# Side-chain replacements in a minibinder for peptidyl-prolyl cis-trans isomerase C

The target is peptidyl-prolyl cis-trans isomerase C.

Target sequence: MAKTAAALHILVKEEKLALDLLEQIKNGADFGKLAKKHSICPSGKRGGDLGEFRQGQMVPAFDKVVFSCPVLEPTGPLHTQFGYHIIKVLYRN

Starting binder: GLSKRQLSLFLSFREDAVELLEEWAKGEVENPEEAMHGLMAELQLKNELIHLLEERVMKMVKRYKKKGRKFAKEAIKEVEKITDEVIKELQ

Predicted structure:
Amino acid sequence: MAKTAAALHILVKEEKLALDLLEQIKNGADFGKLAKKHSICPSGKRGGDLGEFRQGQMVPAFDKVVFSCPVLEPTGPLHTQFGYHIIKVLYRN
Amino acid sequence: GLSKRQLSLFLSFREDAVELLEEWAKGEVENPEEAMHGLMAELQLKNELIHLLEERVMKMVKRYKKKGRKFAKEAIKEVEKITDEVIKELQ
Repeated sequence: MAKTAAALHILVKEEKLALDLLEQIKNGADFGKLAKKHSICPSGKRGGDLGEFRQGQMVPAFDKVVFSCPVLEPTGPLHTQFGYHIIKVLYRN
Repeated sequence: GLSKRQLSLFLSFREDAVELLEEWAKGEVENPEEAMHGLMAELQLKNELIHLLEERVMKMVKRYKKKGRKFAKEAIKEVEKITDEVIKELQ
């Protein structure tokens, strides 16, 4: 049985910025506006919107976080070779 | 070999990378190195094999960034070649 999720995403190069953005989001700042300002990914232009995807469509590390973290709670930073990721799952089906 | 889904993601990268460099040529992208890094990072969420392009593509993009955007057409040909070579190596 395939499950789906939709998530917002921010990627930045520096840990200090990632931690600052995460704190701002936890305090009510608009995730989408911060993604447009700071994310280096193409999805940043769309407020970090990765759209909807099926469980297993993303790489294991990202898939695990998306399908286990609290919905609507910003999660991160997740450190990869590309930088520091902030994730917010909007819903899971 | 490459799954159908993995091949599709490499071809998507090829198309998106070309578009990125065309935008750089037009002045719509200021830093092609940062933009290409972000493109790869986002696609790598969907396919771990995208990292196999990283060293070759980023080295090439850094070189053309130094030369200037007037060399964007050459950079486009080179990103297409690199991507096709990696696809061949994985098939």

All structures and binding outcomes here are predictions, with no experimental measurements behind them.

## 1. E42W

The replacement E42W, in the binder's second helix, brings a large predicted loss against the starting design, which remains the incumbent. The glutamate lies against target C41, P42, S43 and L50, hydrogen-bonds to the backbone and side chain of S43, and forms a salt bridge with target R46. With tryptophan, no reliable bound arrangement emerges, probably because its bulky, neutral ring cannot supply those polar interactions.

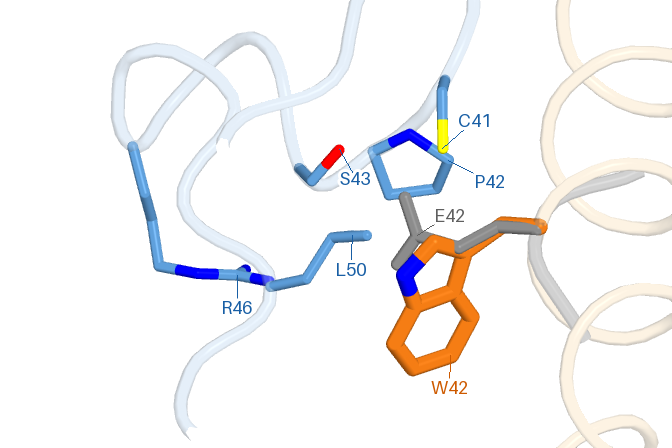
E42W beside target C41, P42, S43, R46 and L50, with the old side chain gray, the new one orange and target residues blue. Throughout, dashed lines are the polar contacts of just the one model drawn; the text counts only contacts that most of the models share.

## 2. E48R

In the third helix, E48R is predicted to be tolerated, leaving binding about unchanged. Either side chain rests against target V59, suggesting that charge matters little to this contact. Elsewhere, binder R5 loses its hydrogen bond to the backbone of target Q57. The incumbent keeps E48.

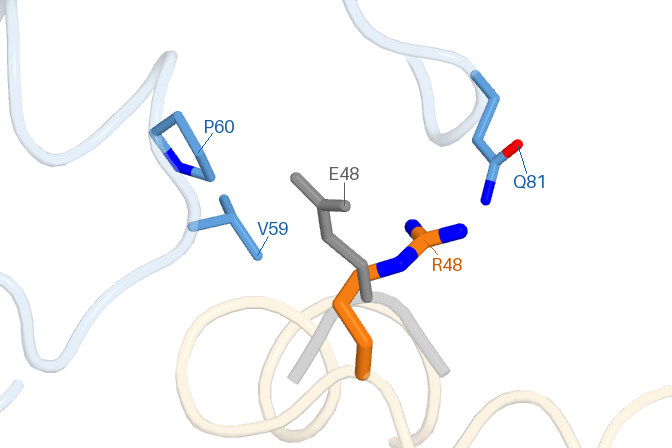
E48R with target V59, P60 and Q81.

## 3. K46M

The K46M variant is predicted to bind far worse and is set aside. The second-helix lysine lies against target M58. Methionine might seem a natural partner for another methionine, yet the variant cannot be placed on the target with confidence. That one contact does not explain the loss.

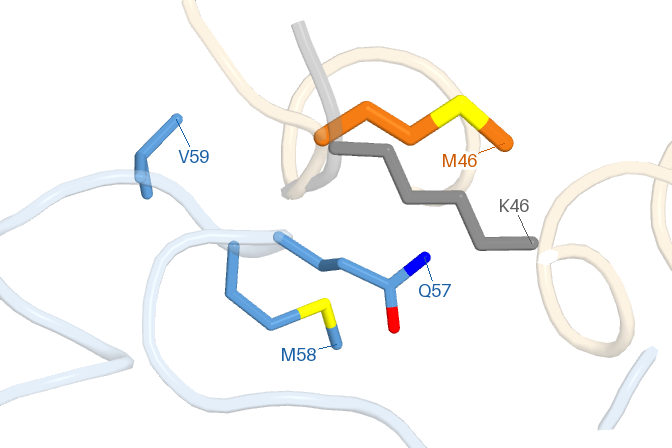
K46M near target Q57, M58 and V59.

## 4. R5V and E34K

Together, R5V and E34K are computed to be unfavorable, and neither is kept. In the first helix, R5 touches target Q57 and hydrogen-bonds to its backbone; in the second, E34 meets target I40. Neither new residue holds a steady contact, and binder H37 loses its hydrogen bond to the backbone of target F82. Valine lacks arginine's reach and side-chain donors, but either replacement could be responsible.

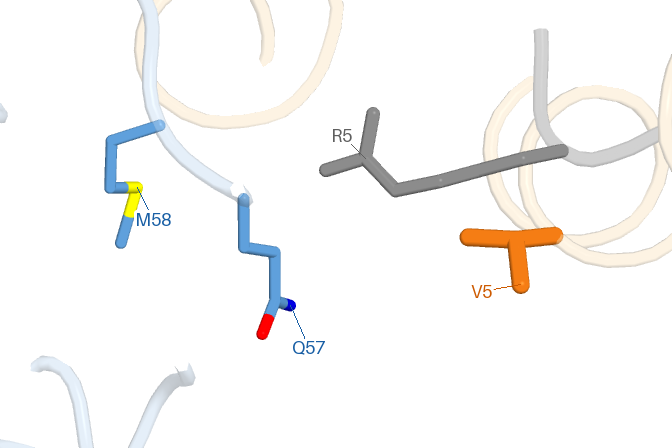
R5V beside target Q57 and M58.

## 5. M40W

M40W is predicted to be severely damaging, so the incumbent stands. This second-helix methionine only grazes target F82, yet tryptophan leaves no convincing complex. A rigid double ring may not fit where a flexible chain does.

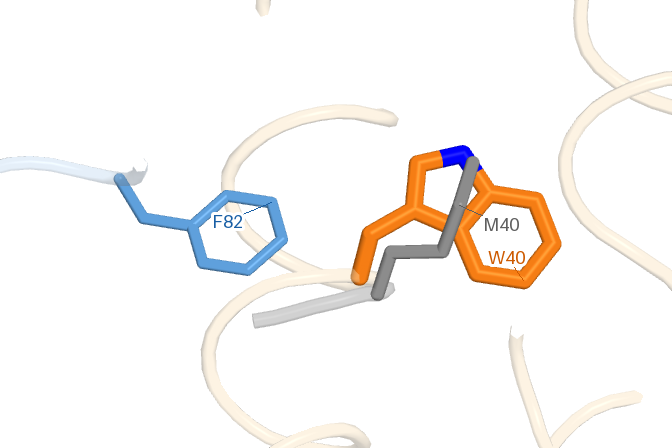
M40W next to target F82.

## 6. E42V and E48Y

Combining E42V with E48Y gives a large predicted loss, and both are dropped. In the incumbent, E42 bonds with target S43 and R46, while E48 touches target V59; the variant has no dependable placement. Valine can make none of the glutamate's side-chain bonds, a likely cause given step 1, although the tyrosine may contribute.

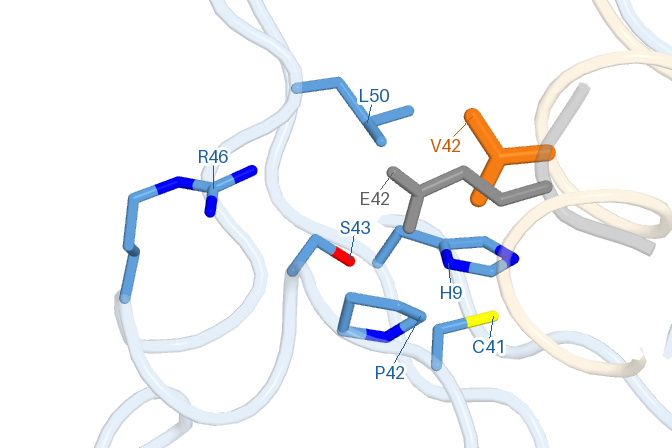
E42V among target H9, C41, P42, S43, R46 and L50.

## 7. G38L

With G38L, the design is expected to be a much weaker binder, and glycine stays. Here the second helix brushes target I40, C41 and P42. Leucine yields no well-defined complex, suggesting that the helix passes too close to this stretch to admit a large side chain.

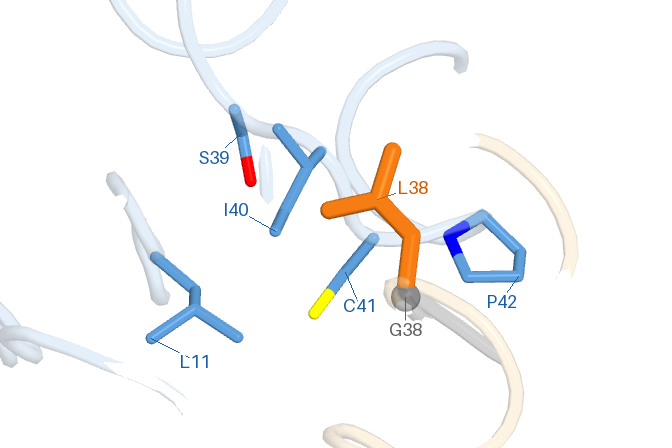
G38L, overlaid on the incumbent's bound position, with target L11, S39, I40, C41 and P42.

## 8. E34S and L45P

The pair E34S and L45P is computed to be highly unfavorable and is not retained. Binder E34 touches target I40, while L45, also in the second helix, nestles against target H9 and F62 and shares a backbone-to-backbone hydrogen bond with V59. The variant finds no reliable binding position. Proline lacks an amide hydrogen and may distort this backbone, though its effect cannot be separated from the serine's.

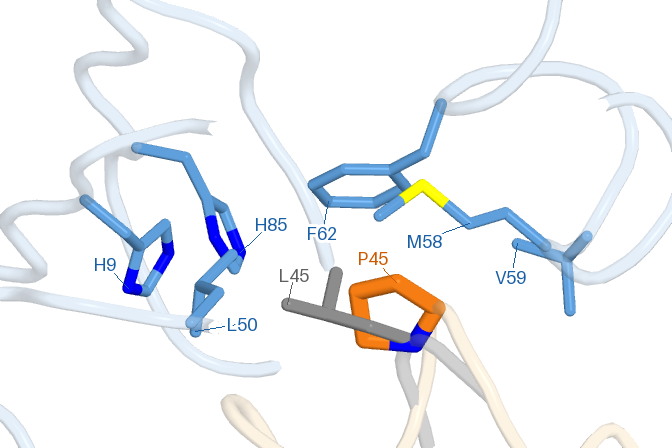
L45P among target H9, L50, M58, V59, F62 and H85.

## 9. H37F and K46E

With H37F and K46E, the design is predicted to bind better and becomes the incumbent. In the second helix, H37 touches target F82 and hydrogen-bonds to its backbone and to target K13. Phenylalanine trades those bonds for wider packing across K13, I40 and F82, whose hydrocarbon portions plausibly suit a nonpolar ring.

Binder E46 keeps the contact with target M58 and adds a hydrogen bond to Q57. Either replacement, or both, may supply the gain, which comes despite binder E42 losing its salt bridge to target R46.

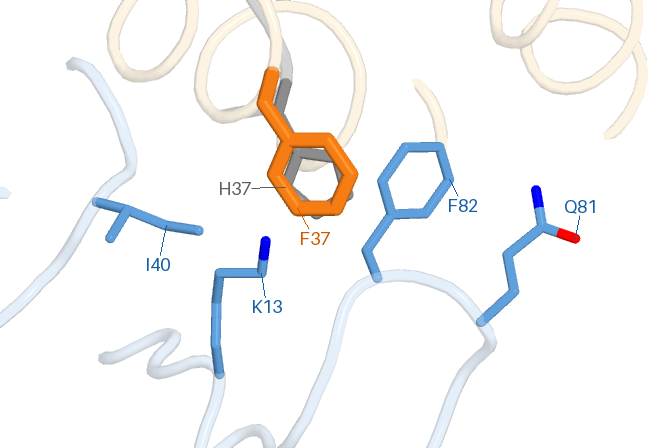
H37F with target K13, I40, Q81 and F82.

## 10. L45K

A large predicted loss follows from L45K, and leucine is retained. With lysine, the complex becomes too uncertain to assign contacts. Putting a charge where leucine meets target H9 and F62 probably costs hydration without adequate compensation.

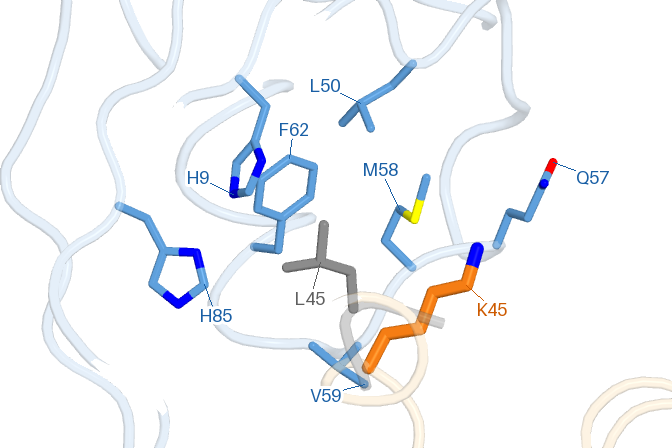
L45K, overlaid on the incumbent's bound position, with target H9, L50, Q57, M58, V59, F62 and H85.

## 11. Q44A

Q44A is predicted to be advantageous and joins the incumbent. Both glutamine and alanine lie against target F82, so the contacts offer no clear explanation. A methyl group may be enough for this aromatic surface, and alanine's helical preference may steady the second helix.

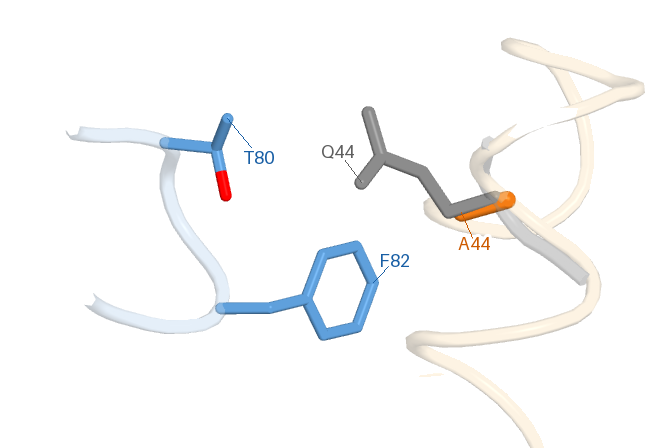
Q44A beside target T80 and F82.

## 12. E46D

The E46D variant is expected to be a weaker binder, so E46 stays. Aspartate preserves the charge and the contact with target M58 but loses the hydrogen bond to Q57. Being one methylene shorter, it probably cannot reach that partner.

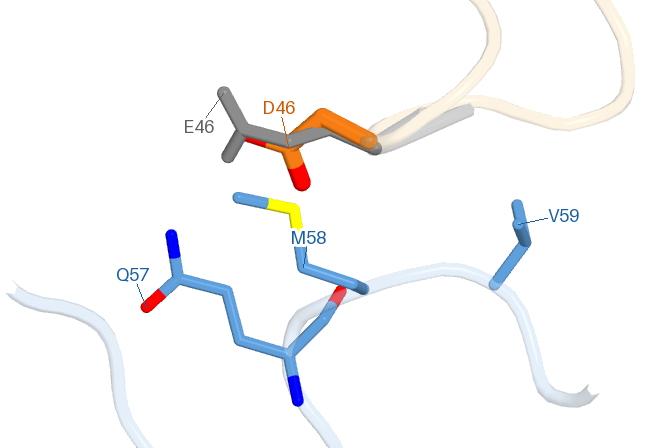
E46D near target Q57, M58 and V59.

## 13. M40F and E42W

Made together, M40F and E42W are predicted to be strongly damaging, and the incumbent is unchanged. Binder M40 only skims target F82, whereas E42 fits against target C41, P42 and S43 and hydrogen-bonds to the serine. No trustworthy complex remains. E42W alone gives a large predicted loss in step 1, so this step says little about M40F.

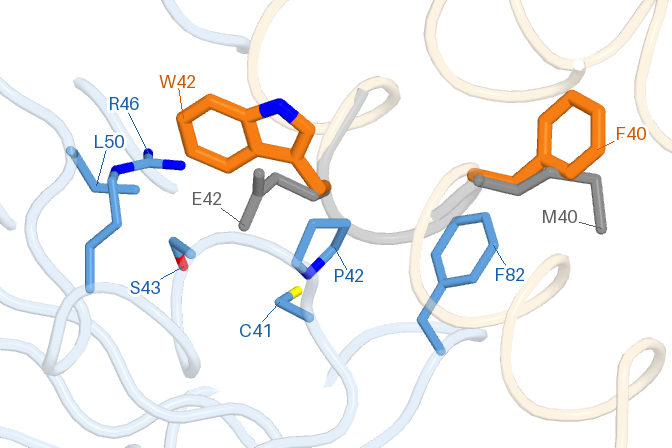
E42W and M40F with target C41, P42, S43, R46, L50 and F82.

## 14. L39P

L39P is computed to be very unfavorable and is discarded. Proline touches target P42 as leucine does, but the binder shifts: its F37 leaves target K13 and I40, and its E42 loses the hydrogen bond to the target's S43 side chain. Proline likely distorts the second helix, displacing neighbors on either side.

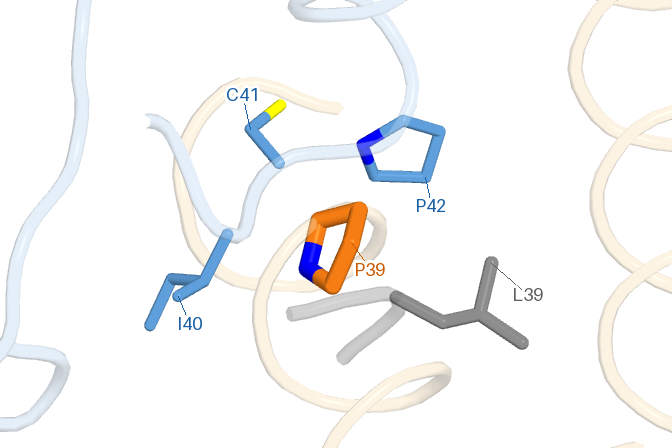
L39P beside target I40, C41 and P42.

## 15. L45Y

The design carrying L45Y is predicted to bind much worse, so leucine remains. In the incumbent, L45 contacts target H9, L50 and F62 while its backbone bonds to that of target V59. Tyrosine gives no credible bound arrangement; its rigid ring and hydroxyl probably suit neither the shape nor the polarity of this pocket.

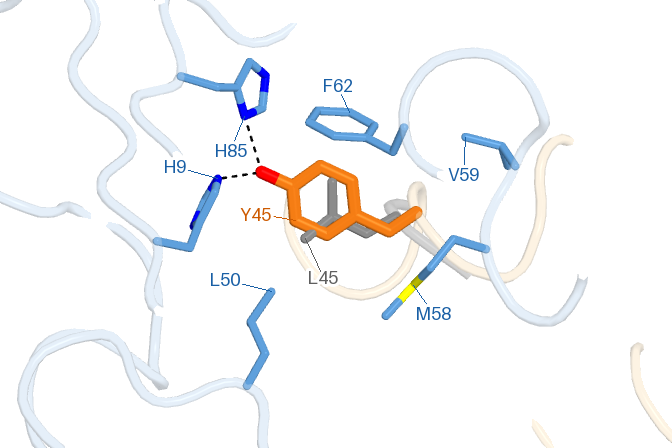
L45Y among target H9, L50, M58, V59, F62 and H85.

## 16. H51A

H51A, in the third helix, produces a predicted gain and is carried forward. Histidine makes only glancing contact with target Q81, whereas alanine settles against F82. The smaller side chain may let the helix approach this loop more closely. Binder L45 and E48 give up their contacts with target L50 and V59, respectively, without cancelling the gain.

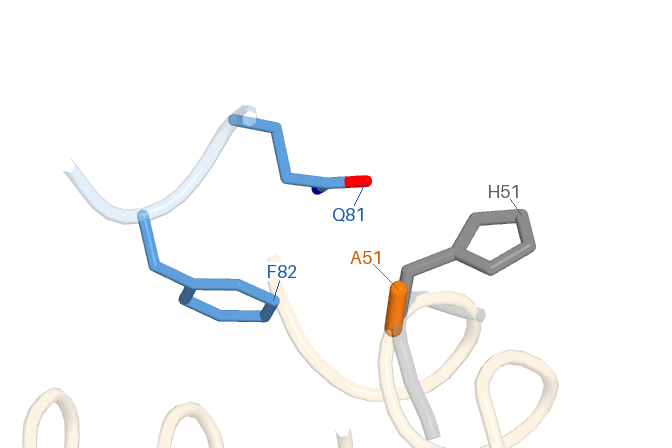
H51A beside target Q81 and F82.

## The final design and the target's preferences

The best design combines H37F, Q44A, K46E and H51A. Its interface is modelled with confidence, and it is predicted to bind far better than the start.

Final binder: GLSKRQLSLFLSFREDAVELLEEWAKGEVENPEEAMFGLMAELALENELIALLEERVMKMVKRYKKKGRKFAKEAIKEVEKITDEVIKELQ

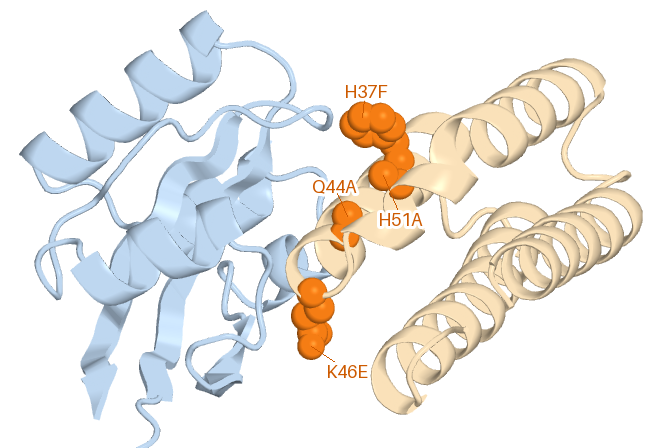
The final complex, with the target pale blue, the binder pale orange and side chains that differ from the start as orange spheres.

The predictions favor an interface carried by the binder's second helix, with one polar and one nonpolar anchor. Glutamate at 42 hydrogen-bonds to target S43 and, in the final complex, again pairs with target R46. Leucine at 45 fits against target H9 and F62, its backbone bonded to V59. Nearby, target Q57 is best served by polar side chains long enough to hydrogen-bond to it: glutamate at binder position 46 and, less certainly, arginine at 5.

Around target F82, the predictions favor nonpolar packing, with small alanines at binder positions 44 and 51. Phenylalanine at 37 extends this patch to target K13 and I40, although its benefit is seen only together with K46E. Binder position 48 accepts either glutamate or arginine.

In the binder, the predictions argue against added bulk at G38 or M40, proline in the second helix, hydrophobic substitutes for E42, lysine or tyrosine at 45, and methionine or aspartate at 46.